Side-chain changes in a nanobody designed against a MoaD family protein

A phenylalanine on a strand of the target, a MoaD family protein from Thermotogaceae, marks the site considered here. It forms a nonpolar patch with a leucine and a valine, while charged residues make up much of the remaining site.

Target sequence: MKIRFGNMVDNLVGIKEIEVCGRSLDEIFKNLSSSLKKNVNLLIDEKRESVYLVVENDGKFLKNWVIALHNGVNLLDIDRDALQDGELVIFVPVSGG

Starting nanobody sequence: QLQLVESGGGLVQAGGSLRLSCTASGFTNSMGWFRQGPGKEREFVASIDVIEGTTYYADSVKGRFTISRDNAKNTLYLQMNSLKSEDTAVYYCAASNVVDEPLLDPNDEDNYWGKGTRVTVSS

Predicted structure:
């Protein structure tokens, strides 16, 4: 899986993109965290239909509301049990100005 | 999907101690312990918000049980001290990804459940 972080998310994570192995989102983010030596996780709240990027800094987790697209499709709209390889794009939704 | 695997249950004498563990396959918003005694409904024991670290306890276990978590291992612990016969139950690990709601309700359909681990407290 190629993971690409939007400009605001890249500052939180410390990189703009990375290639990570994994057959599930949990495995991908476990391997991502190992590569970064930093706890980075997705939290998917199906009840509220929202996705958060959760990053650990100094022993505390910070939760950031994000949009996550897998191969251009919102992660909330796919069968995550049948996750295919490709590209995961994660960014903070911004209001038009 | 999220998997929860409990361990640490067993037979213990009243006044004794036992530590339960639960390993989650992925990150969750909250984790907790519930229990079901013989002929009783499943009841809340303790929970922790993973992000904020806030802990909640049922009145019946306050001062005797301590919930804690190892963030690196996605592992939840329940230290049970001063055990009583009334603590005899199947203990279930639970988790929830619902943000800004503490994990307190055993009947919430959004909860994920482990298979349970049996704790028997003999007098």
């Amino acid at each position: 899986m190629k993971i690409r972080f939007g400009n605001m998310v890249d500052n939180l994570v410390g990189i703009k993109e990375i290639e990570v192995c994994g057959r599930s989102l949990d495995e991908i983010f476990k391997n991502l965290s190992s590569s970064l030596k930093k706890n980075v996780n997705l939290l998917i709240d199906e009840k509220r239909e929202s996705v958060y990027l959760v990053v650990e800094n100094d022993g505390k987790f910070l939760k950031n509301w994000v949009i996550a697209l897998h191969n251009g499709v919102n992660l909330l709209d796919i069968d995550r049990d049948a996750l295919q390889d490709g590209e995961l794009v994660i960014f903070v939704p911004v209001s038009g100005g | 999907q999220l998997q929860l695997v409990e361990s640490g249950g067993g037979l213990v004498q009243a006044g004794g101690s036992l530590r339960l563990s639960c390993t989650a396959s992925g990150f969750t918003n909250s984790m907790g312990w519930f229990r079901q005694g013989p002929g009783k409904e499943r009841e809340f024991v303790a929970s922790i918000d993973v992000i904020e670290g806030t802990t909640y306890y049922a009145d019946s276990v306050k001062g005797r049980f301590t919930i804690s978590r190892d963030n690196a291992k996605n592992t939840l612990y329940l230290q049970m001290n001063s055990l009583k016969s009334e603590d005899t139950a199947v203990y279930y690990c639970a988790a929830s990804n619902v943000v800004d709601e503490p994990l307190l309700d055993p009947n919430d359909e959004d909860n994920y459940w482990g298979k349970g681990t049996r704790v028997t407290v003999s007098s």

All structures are predictions, and each effect on binding comes from a computed assessment of the interface rather than from an experiment. Numbering is sequential along each chain and follows no antibody scheme.

In the starting model, binder F27 lies against target N41, L43, V54 and F61, and binder I51 against target V54, F61 and K63. In the binder's third hypervariable loop, V99 makes backbone hydrogen bonds to target D45 and R48, D100 pairs with target K63, and E101 with target K47 and R48. Each step changes the running best, initially this design.

Step 1 models F27N with V50M, and the pair appears to impair predicted binding severely. The variant has no reliable placement on the target. Binder V50 only grazes target F61, whereas the F27 ring covers the nonpolar patch. A small, polar asparagine is probably a poor substitute for that ring, although the methionine may also contribute.

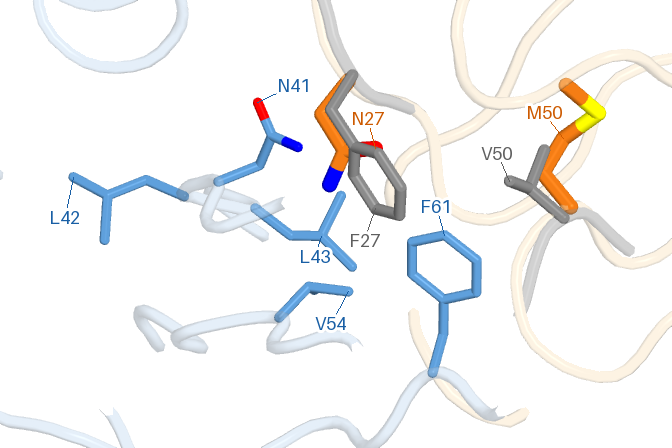
F27N and V50M near target N41, L43, V54 and F61, with old side chains in gray, new ones in orange and target residues in blue. The close-ups each come from a single predicted structure, whose polar contacts are dashed; the text goes by what most predictions agree on, which may be fewer bonds.

Carrying F27M and V98M in step 2, the binder is predicted to bind far worse than the running best. Before the changes, F27 rests on the nonpolar patch and V98 on target K47; afterward, no dependable complex emerges. Methionine is nonpolar but more flexible than either residue, so shape may matter at one or both positions.

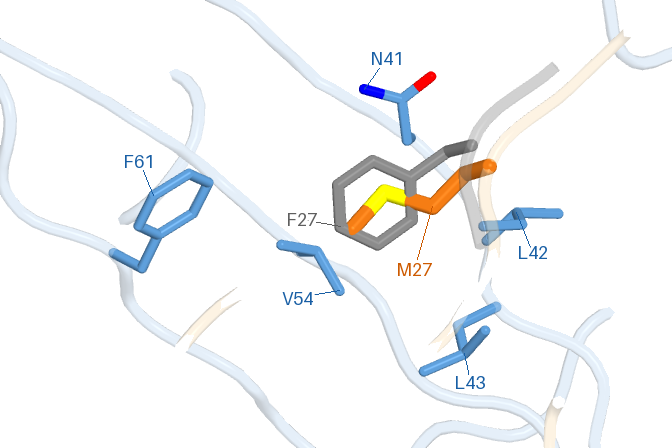
F27M beside target N41, L43, V54 and F61.

In step 3, D49N with E101S is annotated as reducing predicted affinity. Binder position 49 has no stable contact in either form. Serine at 101 gives up the salt bridges to target K47 and R48, the likelier cause of the decline. Binder D110 now pairs with target K47, evidently without making up the difference.

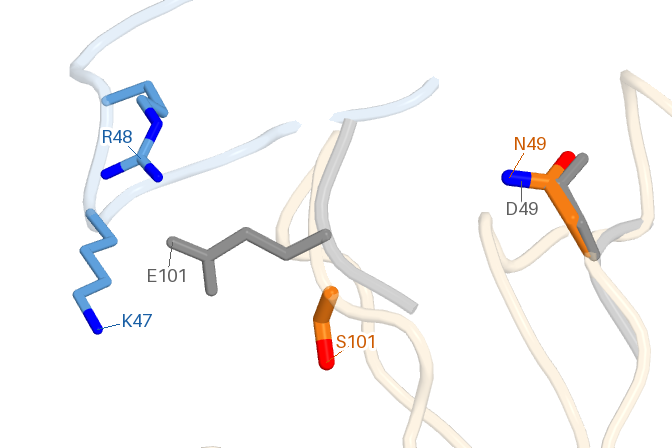
E101S and D49N with target K47 and R48.

Introducing T28Y and V50L in step 4 decreases the computed affinity. Binder T28 brushes target L43, but the tyrosine finds no lasting partner, and L50 reaches target F61 no better than valine does. Meanwhile binder I51 and N71 both lose their packing against target F61, suggesting that the added bulk disturbs the fit around that ring.

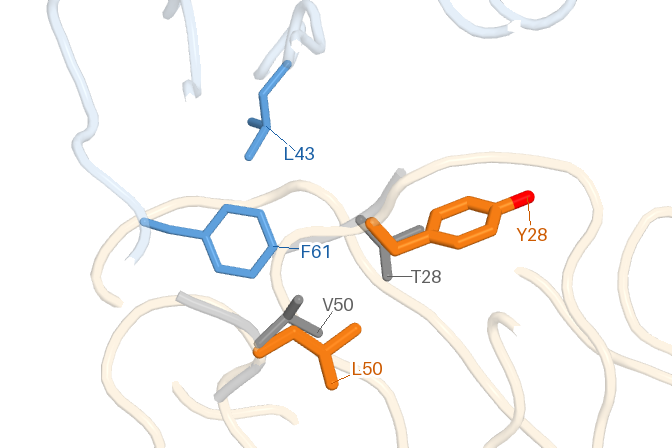
V50L and T28Y with target L43 and F61.

What is modeled in step 5 is F27A with N29I, which appears to weaken predicted binding greatly. No trustworthy bound arrangement remains. Alanine removes the ring that spans the patch, and a more hydrophobic residue in place of binder N29, which leans on target L43, apparently cannot compensate.

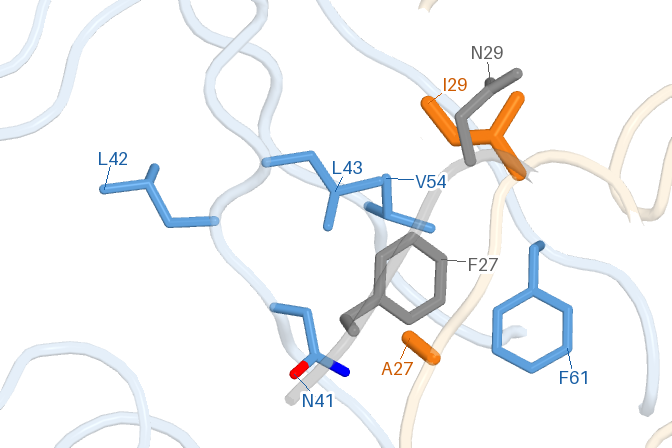
F27A and N29I near target N41, L43, V54 and F61.

With N29F and V99I in step 6, the binder is expected to bind worse than the running best. Binder F29 meets target L43 just as asparagine does. Binder I99 keeps the backbone hydrogen bonds and the packing against target D45 and Y52, while trading target K63 for L43. These modest differences do not clearly explain the decline.

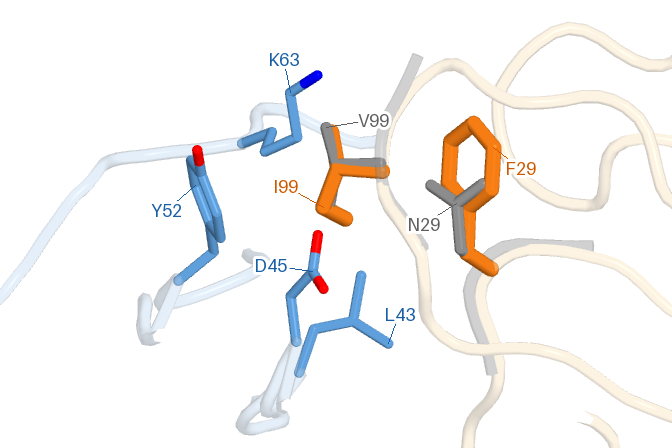
V99I and N29F with target L43, D45, Y52 and K63.

The prediction for step 7, F27M with V99I, is affinity-reducing. Both new side chains keep their predecessors' partners, but binder N29 and N97 no longer lie against target L43. Methionine can therefore occupy the patch, though perhaps without supporting the surrounding packing as a flat ring does. The starting design remains the running best.

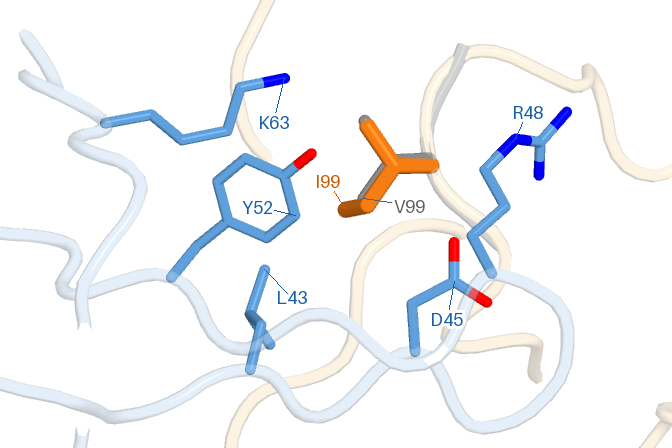
V99I among target L43, D45, R48, Y52 and K63.

Introducing N97R and V99I in step 8 increases the predicted affinity. Binder R97 retains the contact with target L43 and adds a salt bridge to D26, on a target helix. Binder I99 keeps its backbone hydrogen bonds, but its packing against target D45 passes to binder V98, and binder N29 eases away from target L43. The long, positive arginine reaching an acidic partner is the most plausible source of the gain, though it is not tested alone. Both changes are carried forward.

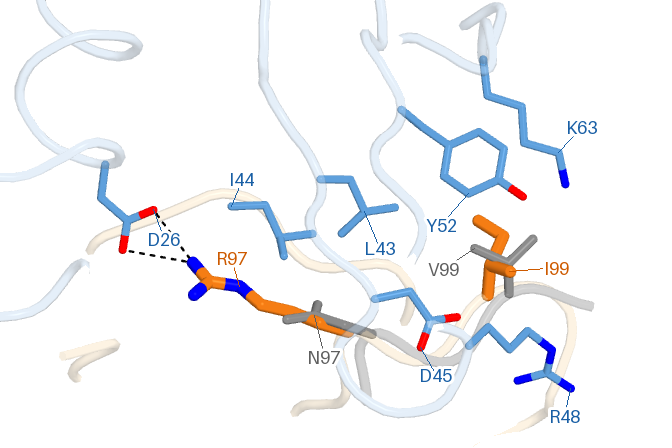
V99I and N97R with target D26, L43, D45, R48, Y52 and K63.

Step 9 models N29W with R97E, and computed binding appears sharply impaired. The variant cannot be placed with confidence. Glutamate puts a negative charge where arginine pairs with target D26, which would be expected to repel it. Tryptophan also adds considerable bulk where binder N29 only skims target L43.

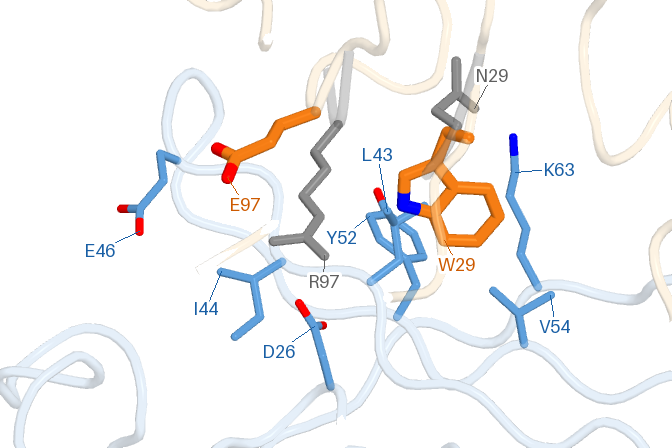
R97E and N29W, laid onto the earlier design's pose, near target D26, L43, Y52 and V54.

Carrying V50Y and D100Y in step 10, the binder is predicted to bind much worse than the running best. Its position on the target becomes uncertain. Tyrosine at 100 cannot reproduce the salt bridge to target K63, and tyrosine at 50 may crowd a spot where valine lightly touches target F61. Either could account for the loss.

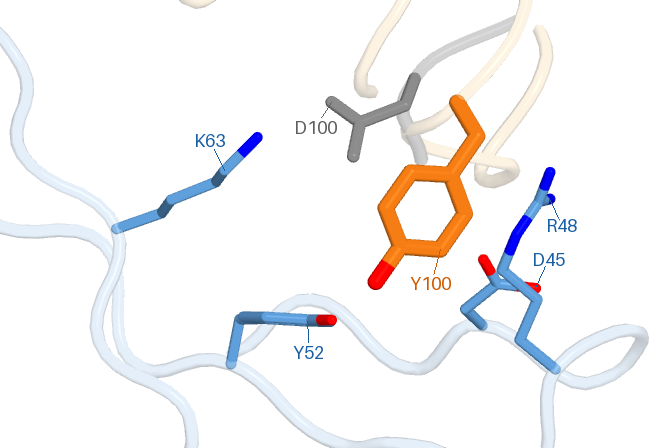
D100Y, laid onto the earlier design's pose, with target D45, R48, Y52 and K63.

In step 11, R97D with I99K is annotated as strongly reducing predicted affinity. No convincing complex is obtained. Aspartate at 97 replaces the partner of target D26 with a like charge. Lysine at 99 brings a positive charge to a position packed against target Y52 and K63, which is plausibly unfavorable as well.

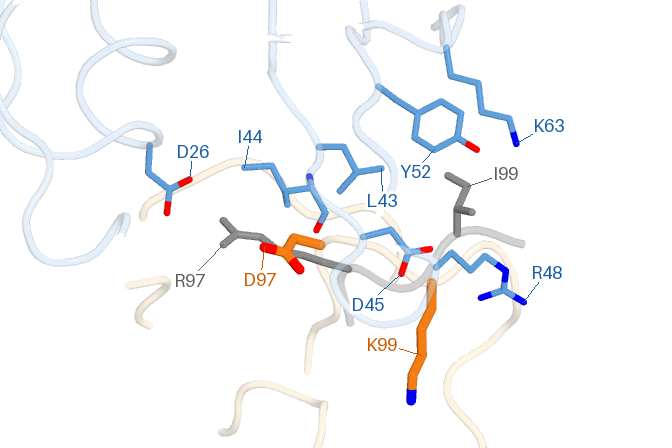
I99K and R97D, superimposed on the earlier design's pose, with target D26, D45, Y52 and K63.

Introducing I99V and D110Y in step 12 raises the computed affinity. The restored valine nestles against target L43 and D45 as well as Y52 and K63, with its backbone hydrogen bonds intact. Binder D110 scarcely reaches target K47, whereas Y110 lies against both E46 and K47 of that target loop. An aromatic ring suits the aliphatic stems of such charged residues, so both changes may improve packing. Both enter the running best, alongside R97.

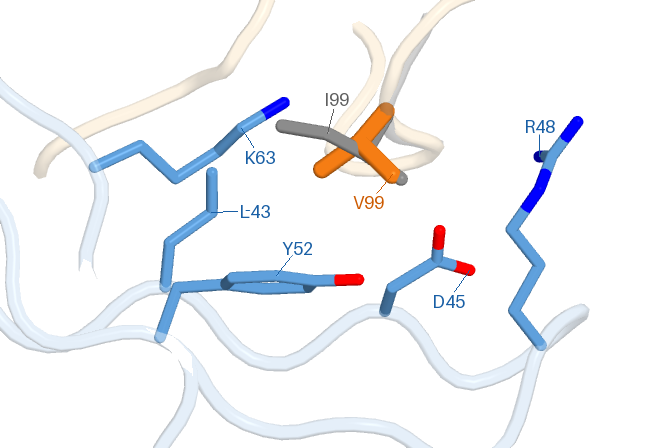
I99V among target L43, D45, R48, Y52 and K63.

Modeled in step 13 are F27E and Y110Q, which appear to impair predicted binding heavily. The binder has no well-defined placement. Glutamate at 27 would press a charge onto the nonpolar patch, a costly arrangement, and glutamine removes the ring lying against target E46 and K47.

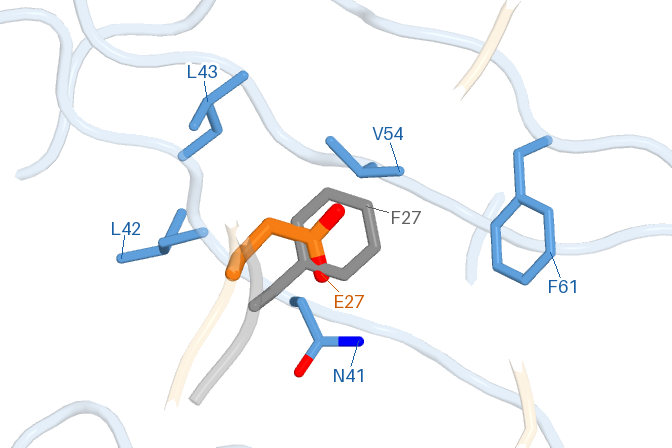
F27E beside target N41, L43, V54 and F61.

With N29V and V99R in step 14, the binder is expected to bind far worse than the running best. The model settles on no reliable complex. Binder N29 is marginal to the interface, but V99 sits among target L43, D45, Y52 and K63. Arginine may fit poorly there or be repelled by target K63 and R48.

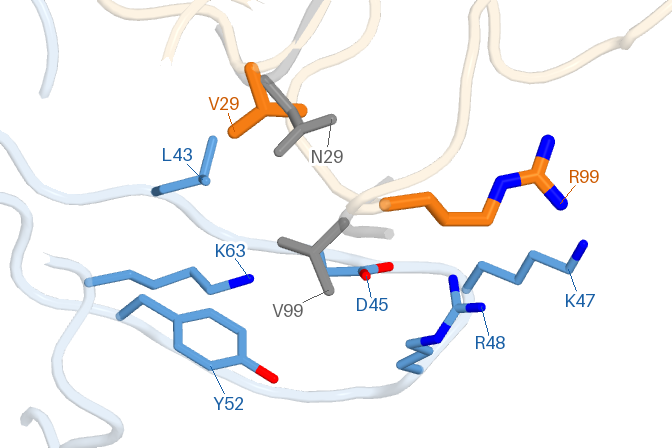
V99R and N29V, laid onto the earlier design's pose, with target L43, D45, R48, Y52 and K63.

The prediction for step 15, I51V with E101D, is strongly affinity-reducing. Each change removes only a methylene group, yet the bound arrangement is no longer credible. In the running best, I51 reaches target V54, F61 and K63, and E101 bridges to target K47 and R48. Side-chain length thus seems important at one position or both.

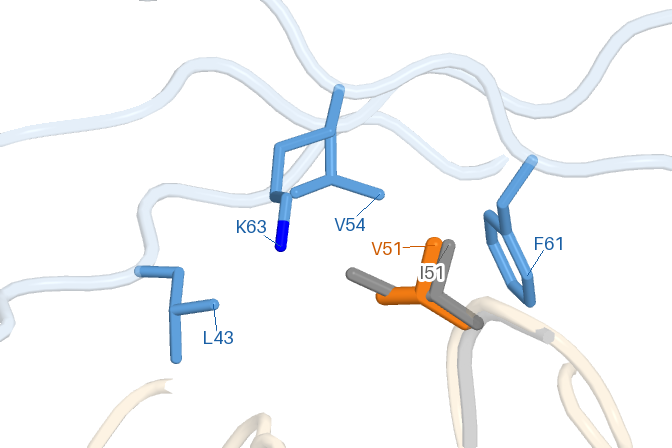
I51V near target L43, V54, F61 and K63.

Introducing R97N and E101M in step 16 greatly decreases the predicted affinity. The variant lacks a dependable binding geometry. Neither neutral replacement can form the salt bridges that link binder R97 to target D26 and binder E101 to target K47 and R48, and their combined loss is a likely explanation.

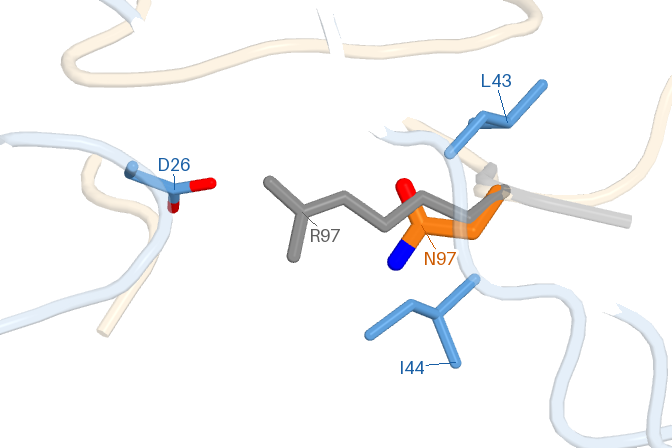
R97N, superimposed on the earlier design's pose, with target D26, L43 and I44.

Step 17 models R97E with Y110Q, and computed binding appears much weaker. Binder E97 still rests on target L43 but has no salt bridge to target D26, and binder Q110 keeps target K47 while losing E46. Binder E101 also stops packing against target R48, although binder N29 regains target L43. Staying in contact apparently does not replace a complementary charge at 97, a broad ring at 110, or both.

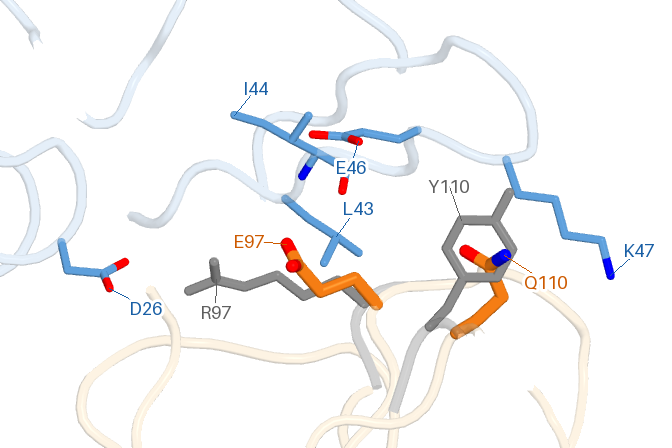
R97E and Y110Q with target D26, L43, E46 and K47.

Carrying V99Y and E101Q in step 18, the binder is predicted to bind worse than the running best. Binder Y99 preserves the backbone hydrogen bonds but no longer packs against target L43 or D45. Binder Q101 offers a hydrogen bond to target K47 in place of the salt bridges, and binder D100 parts from target K63. New contacts, binder V98 against target R48 and a salt bridge from binder D108 to target K47, seem insufficient to offset these losses.

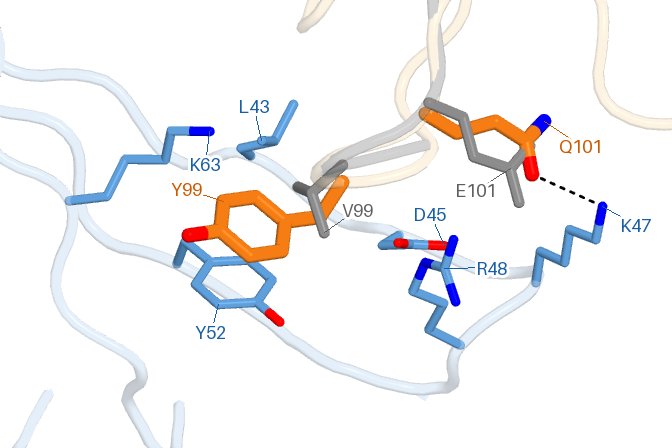
V99Y and E101Q with target L43, D45, K47, R48, Y52 and K63.

The best design overall is that of step 12. It differs from the start only by N97R and D110Y, has a confidently modeled interface, and is predicted to bind far better.

Final nanobody sequence: QLQLVESGGGLVQAGGSLRLSCTASGFTNSMGWFRQGPGKEREFVASIDVIEGTTYYADSVKGRFTISRDNAKNTLYLQMNSLKSEDTAVYYCAASRVVDEPLLDPNDEYNYWGKGTRVTVSS

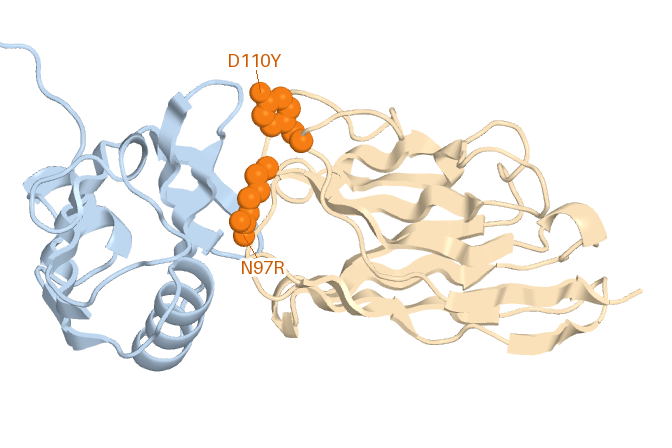
The whole final complex, with the target in pale blue, the binder in pale orange and the side chains that differ from the start as orange spheres.

The predictions favor a binder that covers the target's nonpolar patch and matches the charges around it, although the paired changes make each position's role an inference. Binder F27 and I51 supply an aromatic ring and a branched aliphatic chain for the patch of target L43, V54 and F61. A compact nonpolar residue at binder 99 packs against target Y52 and K63 while making backbone hydrogen bonds to target D45 and R48. Around this core, the favored binder residues are arginine at 97 for target D26, aspartate at 100 for target K63, glutamate at 101 for target K47 and R48, and tyrosine at 110 for target E46 and K47. The predictions disfavor designs that replace the ring at 27, put an acid at 97 or a positive charge at 99, neutralize 100 or 101, shorten 51 and 101 together, or add bulk at 28, 29 or 50.